# Mutating a nanobody against a Crp/Fnr family regulator

The target was a Crp/Fnr family transcriptional regulator from Paenibacillaceae: MKEILFLRKLPLFEQLSEEEIAEIASLLVIKEYDKGSNLFWEKEEGNELYIIQSGAVKIYRQEEGREIILTVFHAHDYFGEMALFGDQSVRSASASTLDKTKVFILRRVHFLELLQKKPDIFIKILNTTLERLRKANELIADLAFNSANSRVARLLFRLSEEQTGQYVIPLKLTHHQIADMTATTRETVTKILSDMQNRGIIQIIRKQITITDPEELKACASLE

The starting binder was a 119-residue nanobody: EVQLVESGGGVVQPGGSLRLSCAASGSDFISNFAAWYRQAPGKQRELVALISYSGDPSSADSVKGRFTISRVNAKDTVYLQMNSLRPEDTALYYCYMFFRRRGKDSEYWGQGTLVTVSS

Here is the predicted structure of the unmutated complex.
């Protein structure tokens, strides 16, 4: 009974009748996990969709001995769907609980049957997937800007020469040249140099760059 | 292992010209940018000219109009044409190349080639 009330609140099922919700509930397995439990591991075969009733789950990968958290899901979120479509049945990431977590589990066969019976659910899943893709693209852009910031700072520090207690770059550089030398875009360089100038790290007059705060520039260069 | 092979240094009279060259060997990749530095006796090493992968050159104000950097990417070779040489251009000239491969940065310095301008 509590399960049916919870399922009715999910955007995935919002347009389903009471009878349809009860049918879906009959296909679910309910599990509870202690904090720090792994639900599945990267590269395992996956045949289940998870819906969080309570608690929180991190999605993560391990890279060179380091854990990289891709996202965190909370109550009303679902995950694990990527292994259920197409020829890819392998989990793309690991999932583990951050708190005591209760989930509903839907097997692949029942999930696919549900989609055939209720195509509107597929549209909801597609929209959620597109939103998650947009968020992943935003994260990629943020990481690229931060890495480019360090590369530009390192280039400026390398090219600078000390004159009377101040560092200057002894030749004129276009934003295109800097972008080419740092493997980024001209637009990104323009943003980075504008930010550094606004922060008092550099001064630019007719393409001549002066390092007005070399310690802060060095700090930016080291953030790789 | 990448090695930079420099050539073209020597002794020249004021107003004369020299052309320095620097070729990268041992690399399957073309440098992202290259530069020439020089160091005169008792002075700090200074940047003279640089050139990006696309061939966009820049020269220091002290040599602007007299020195021109260029590159031939097919051979990963960089040149410094030095015209209207002055005694103050006397220095050891170093080639520098920067490579970015699969997100990793590598930089290499040549051993230097001596340019002497004397009357």
């Amino acid at each position: 009974m509590k399960e049916i009330l919870f399922l009715r609140k999910l955007p995935l099922f919002e347009q389903l009748s009471e009878e349809e919700i009860a049918e879906i509930a009959s296909l679910l397995v309910i599990k509870e996990y202690d904090k720090g439990s792994n639900l599945f591991w990267e590269k395992e075969e996956g045949n289940e969709l998870y819906i969080i009733q309570s608690g929180a789950v991190k999605i993560y990968r391990q890279e060179e001995g380091r854990e990289i958290i891709l996202t965190v899901f909370h109550a009303h979120d679902y995950f694990g769907e990527m292994a259920l479509f197409g020829d890819q049945s392998v989990r793309s990431a690991s999932a583990s609980t951050l708190d005591k977590t209760k989930v509903f589990i839907l097997r692949r066969v029942h999930f696919l049957e549900l989609l055939q019976k209720k195509p509107d659910i597929f549209i909801k899943i597609l929209n959620t997937t597109l939103e998650r893709l947009r968020k992943a693209n935003e994260l990629i852009a943020d990481l690229a800007f931060n890495s480019a910031n360090s590369r530009v700072a390192r280039l400026l520090f390398r090219l600078s020469e000390e004159q009377t207690g101040q560092y200057v770059i002894p030749l004129k550089l276009t934003h295109h040249q800097i972008a080419d030398m740092t493997a980024t875009t001209r637009e990104t360089v323009t943003k980075i140099l504008s930010d550094m100038q606004n922060r008092g790290i550099i001064q630019i007059i007719r393409k001549q760059i002066t390092i007005t705060d070399p310690e802060e520039l060095k700090a930016c260069a080291s953030l790789e | 292992e990448v090695q930079l092979v420099e050539s073209g240094g020597g002794v020249v009279q004021p107003g004369g010209s020299l052309r320095l060259s620097c070729a990268a060997s041992g690399s399957d990749f073309i440098s992202n940018f290259a530069a020439w530095y020089r160091q005169a006796p008792g002075k700090q090493r200074e940047l003279v000219a640089l050139i990006s992968y696309s061939g966009d050159p820049s020269s220091a104000d002290s040599v602007k109009g007299r020195f021109t950097i260029s590159r031939v990417n097919a051979k990963d070779t960089v040149y410094l044409q030095m015209n209207s040489l002055r005694p103050e251009d006397t220095a050891l000239y170093y080639c520098y190349m920067f490579f970015r491969r699969r997100g990793k940065d590598s930089e290499y310095w040549g051993q230097g080639t001596l340019v002497t301008v004397s009357s």

The site on the target combined a basic patch (Arg151, Arg154, Arg158), a nonpolar surface (Leu155, Leu159, Pro170, Leu171, Leu173, Met181) and polar helical residues (His176, Gln177, Asp180). Numbering here is sequential along each chain and follows no antibody scheme.

All structures and outcomes were computed, and none was measured. Each candidate was made from, and compared with, the best design so far, called the incumbent.

## Arg100Lys

In short, Arg100Lys was predicted to worsen binding. In the binder's CDR3, Arg100 had rested against target Arg151 despite their like charges. Lysine kept the charge without the flat guanidinium group that may have allowed this packing, but the candidate could not be placed reliably and was dropped.

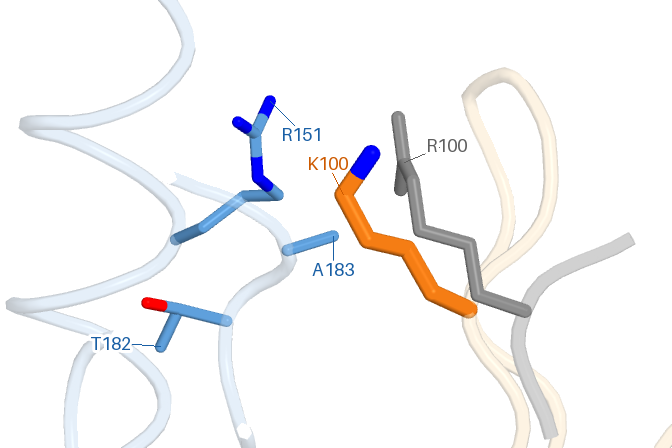
Arg100Lys overlaid on the earlier pose, with the old side chain gray, the new one orange, and target Arg151, Thr182 and Ala183 blue. Throughout, dashed lines are the polar contacts of just the one model drawn; the text counts only contacts that most of the models share.

## Ser59Met

With Ser59Met, predicted affinity stayed about level. Serine and methionine alike only grazed target Leu171 from this CDR2 position. Binder Phe98 gained packing against target Arg158 without evident benefit, and the incumbent stood.

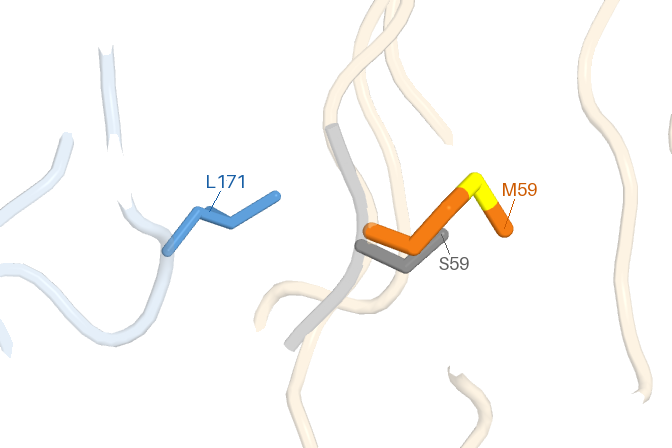
Ser59Met with target Leu171.

## Phe33Ile

The Phe33Ile mutant was expected to bind less avidly than the incumbent. This CDR1 ring had lain against target Leu155 and Met181. A smaller, branched side chain may have covered them poorly, although no dependable pose emerged to show it. Phenylalanine stayed.

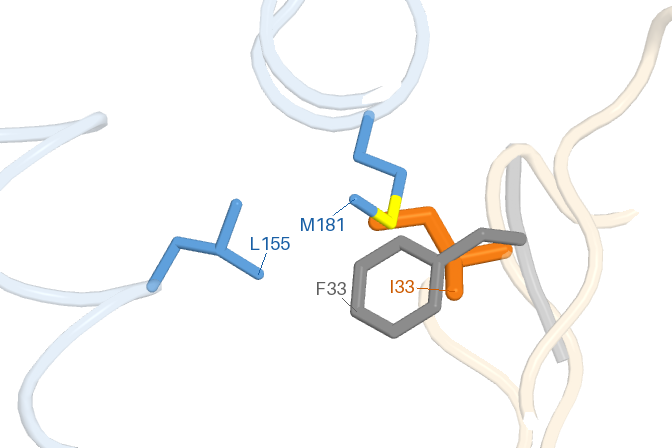
Phe33Ile overlaid on the earlier pose, with target Leu155 and Met181.

## Ser52Thr

Ser52Thr improved the computed affinity. In CDR2, serine had touched and hydrogen-bonded to target Asp180; threonine did both and also packed against Gln177 and Met181, plausibly helped by its extra methyl group. Binder Asn32 gained contact with target Met181, while binder Tyr53 lost a backbone hydrogen bond to Asp180. This candidate became the incumbent.

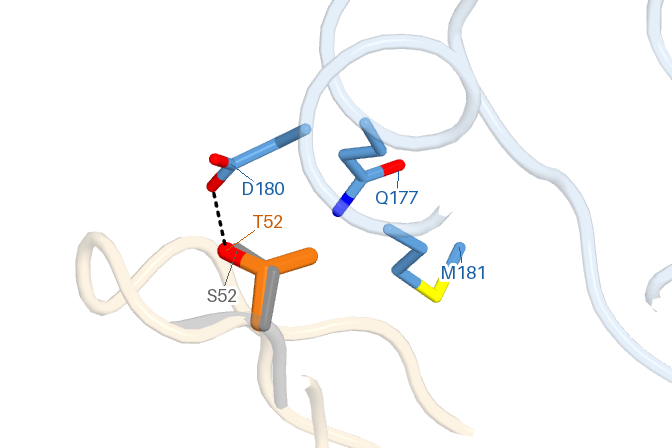
Ser52Thr, with the old binder overlaid on the new pose, and target Gln177, Asp180 and Met181.

## Asp28Ser

Modeling suggested that Asp28Ser left affinity essentially unchanged. Neither residue at this CDR1 position made lasting contact with the target, which probably explains why removing the charge mattered little. The mutation was not kept.

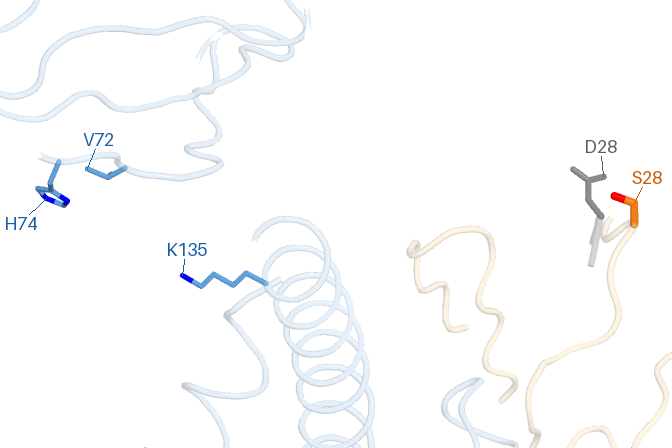
Asp28Ser with target Val72, His74 and Lys135.

## Phe33Val

There was reason to expect much weaker binding from Phe33Val. The incumbent's ring contacted target Leu155, Leu159 and Met181, whereas the valine candidate had no trustworthy placement and was discarded. Together with isoleucine, it suggested that hydrophobicity alone could not replace the ring's size and shape.

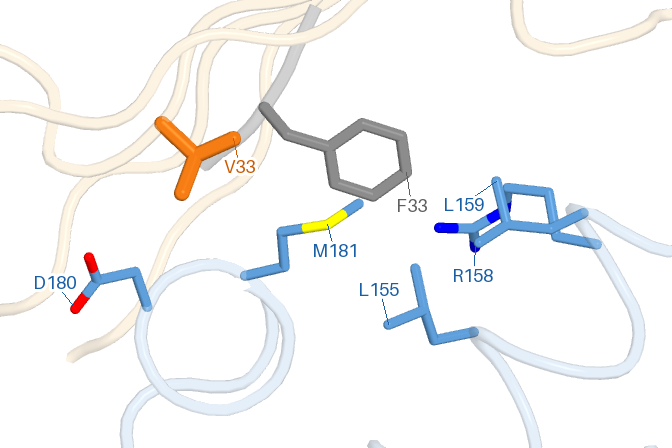
Phe33Val with target Leu155, Arg158, Leu159, Asp180 and Met181.

## Arg100Tyr

The prediction for Arg100Tyr was better binding. The binder's arginine had held a positive charge near target Arg151 and Arg154. Tyrosine preserved packing against Arg151 and reached target Ala183, presumably offering a flat surface without the repulsion. Although binder Leu50 lost contact with target Leu159, the mutation joined Ser52Thr in the incumbent.

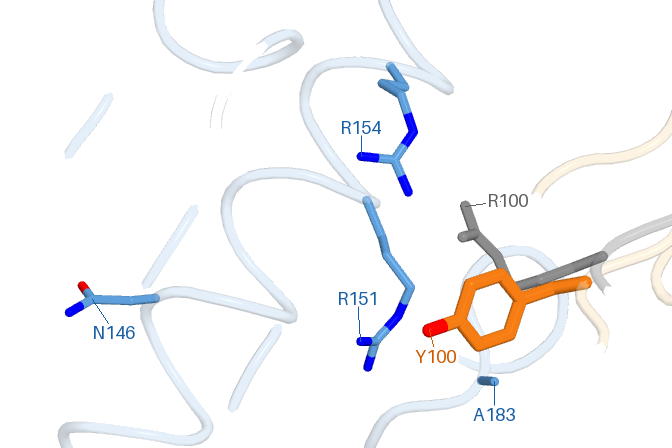
Arg100Tyr with target Asn146, Arg151, Arg154 and Ala183.

## Pro57Lys

With Pro57Lys, predicted affinity diminished. Both CDR2 residues made a backbone hydrogen bond to target Gln177. Binder Asp56 lost its own backbone bond there, while binder Ser58 and Gly103 gained hydrogen bonds to target Gln177 and Asn146, respectively. These exchanges did not clearly explain the decline; proline, which was retained, may have steadied the loop.

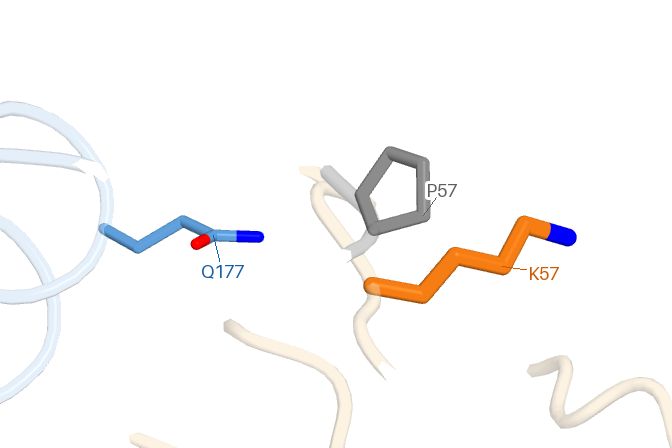
Pro57Lys with target Gln177.

## Tyr96Trp

The Tyr96Trp mutant was expected to bind far less avidly. Tryptophan packed against target Arg158, which this CDR3 tyrosine had only brushed, and binder Ser54 and Tyr100 also gained contacts. However, binder Asn32 and Phe33 lost packing against target Met181 and Leu159, respectively, and binder Asp56 lost its backbone bond to Gln177. The larger ring may have shifted the binder on the site. Tyrosine remained.

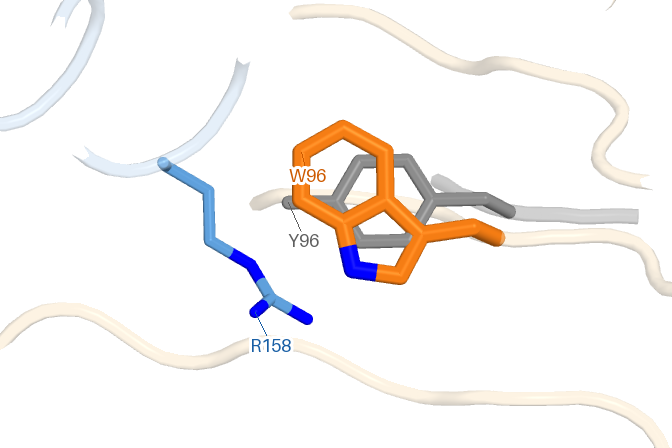
Tyr96Trp with target Arg158.

## Tyr100Lys

Tyr100Lys sharply worsened the computed affinity. Packing against target Arg151 and Ala183 gave way to a positive charge near Arg151 and Arg154. Among other shifts, binder Asp105 lost its salt bridge to target Arg158. Repulsion without compensating packing would account for both lysine candidates at this position, and Tyr100 was kept.

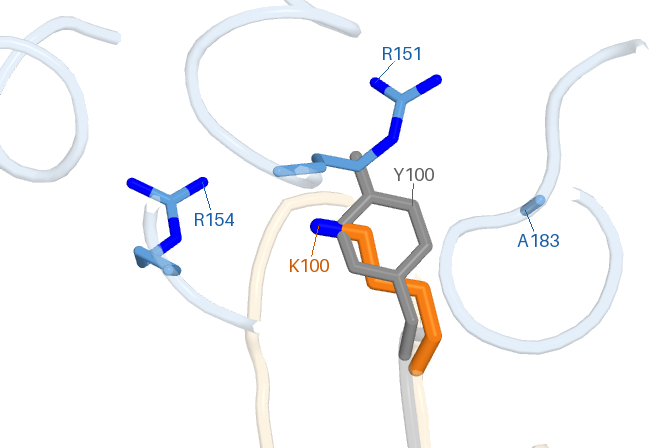
Tyr100Lys with target Arg151, Arg154 and Ala183.

## Glu107Lys

Modeling suggested that the binder lost affinity upon Glu107Lys. The CDR3 glutamate had formed a salt bridge with target Arg158, and lysine put a like charge beside that arginine. Attraction presumably became repulsion, and the candidate was set aside.

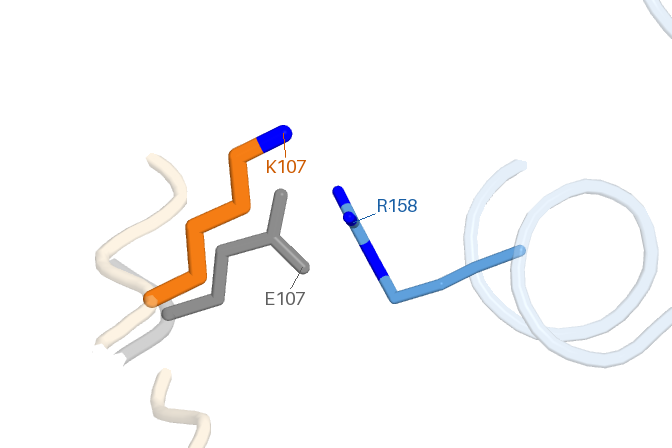
Glu107Lys with target Arg158.

## Asp105Ala

There was reason to expect weaker binding from Asp105Ala. This CDR3 aspartate had formed salt bridges with target Arg154 and Arg158, whereas alanine made no persistent contact. Binder Phe33 also lost touch with target Leu159. New contacts from binder Tyr96 and Tyr100 apparently could not compensate, so aspartate stayed.

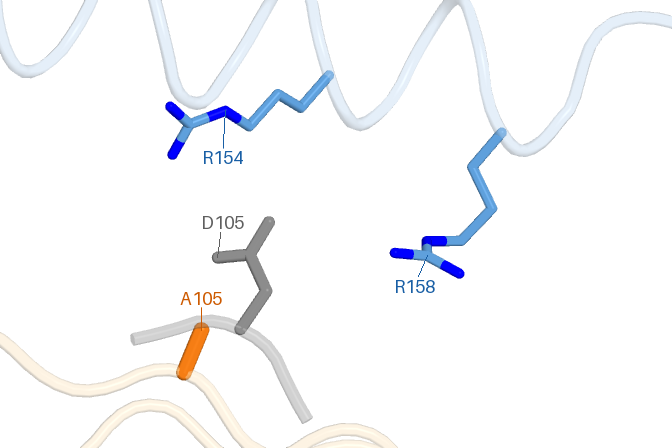
Asp105Ala with target Arg154 and Arg158.

## Tyr53Ser

In brief, Tyr53Ser was predicted to improve binding. The CDR2 tyrosine had no stable target contact, and serine only skimmed target Asp180, while binder Thr52 lost its hydrogen bond to that residue. The contacts did not explain the gain. The mutation was carried forward in the new incumbent.

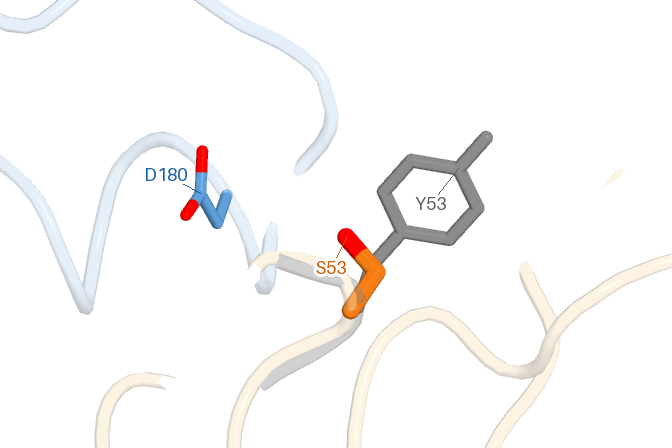
Tyr53Ser with target Asp180.

## Phe98Leu

With Phe98Leu, predicted affinity fell below the incumbent's. The CDR3 phenylalanine had lain against target Arg158, but leucine made only glancing contact with target Met181. Binder Asp56 also lost its backbone bond to Gln177. Aromatic rings pair well with arginine, which may explain the preference, and Phe98 remained.

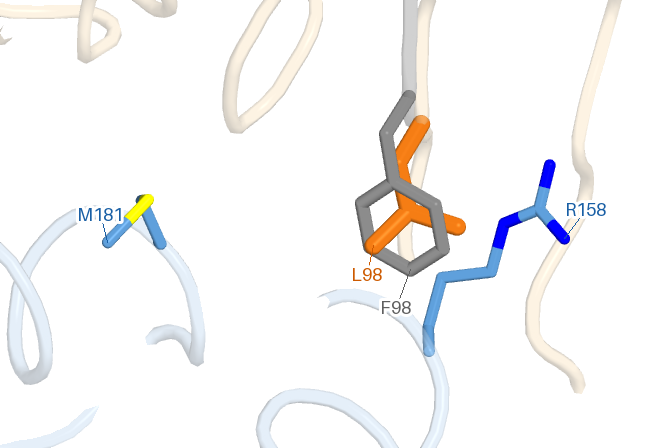
Phe98Leu with target Arg158 and Met181.

## Leu50Gly

The Leu50Gly mutant was expected to bind much less avidly. From CDR2, leucine had nestled against target Leu171, Leu173 and Met181; glycine scarcely reached Leu171. Binder Phe33, Asp56 and Ser58 lost contacts too. Removing the side chain probably left a cavity and loosened its surroundings, and the candidate was dropped.

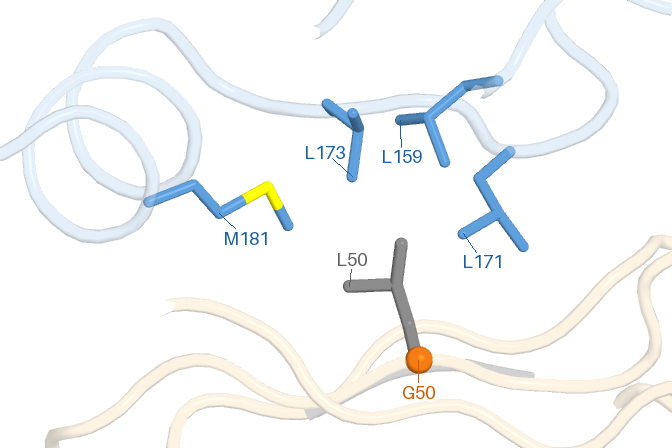
Leu50Gly with target Leu159, Leu171, Leu173 and Met181.

## Tyr96Glu

Tyr96Glu lowered the computed affinity. Glutamate replaced tyrosine's faint contact with a salt bridge to target Arg158, so the contacts alone did not account for the loss. Tyrosine may have had a structural role that neither glutamate nor tryptophan could fill. The incumbent stood.

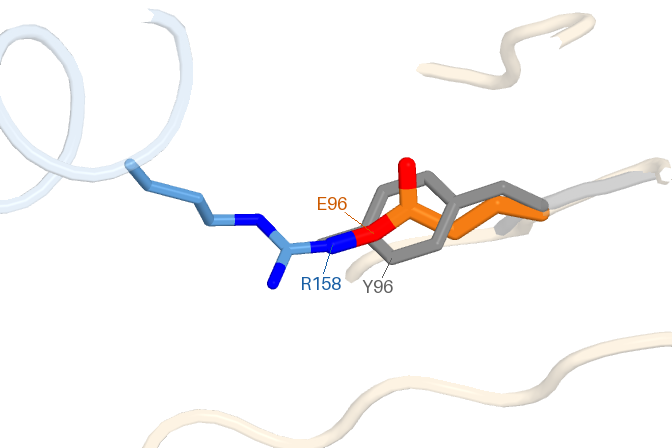
Tyr96Glu, with the old binder overlaid on the new pose, and target Arg158.

## The final design and the target's preferences

The best design carried Ser52Thr, Tyr53Ser and Arg100Tyr: EVQLVESGGGVVQPGGSLRLSCAASGSDFISNFAAWYRQAPGKQRELVALITSSGDPSSADSVKGRFTISRVNAKDTVYLQMNSLRPEDTALYYCYMFFYRRGKDSEYWGQGTLVTVSS

It was predicted to bind far better than the starting nanobody, with moderate confidence in the modeled interface.

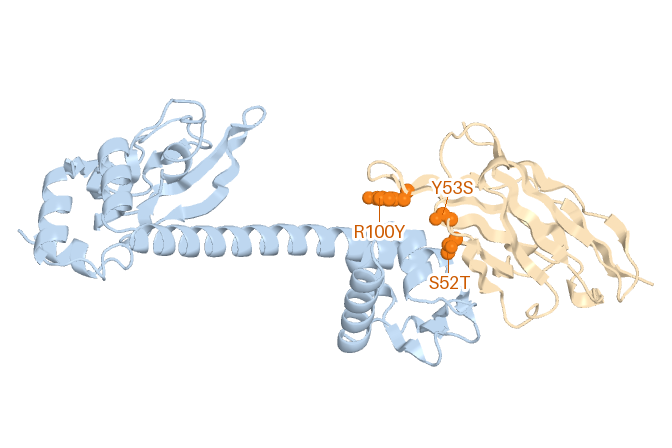
The final complex, with the target pale blue, the binder pale orange and the side chains that differ from the start as orange spheres.

The predictions favored a binder that covered the target's nonpolar surface with substantial hydrophobic side chains, notably Phe33 and Leu50; framework Leu47 also sat there but was never varied. Near target Gln177 and Asp180, they favored threonine at binder position 52, a small serine at 53 and proline at 57. Against the target's arginines, they favored the acids Asp105 and Glu107 together with the aromatic rings of Phe98 and Tyr100.

They disfavored positive charge facing the basic patch, loss of the existing salt bridges, and smaller side chains at binder positions 33, 50 and 98. They also favored leaving Tyr96 in place, since both replacements gained contact with target Arg158 yet lowered predicted affinity.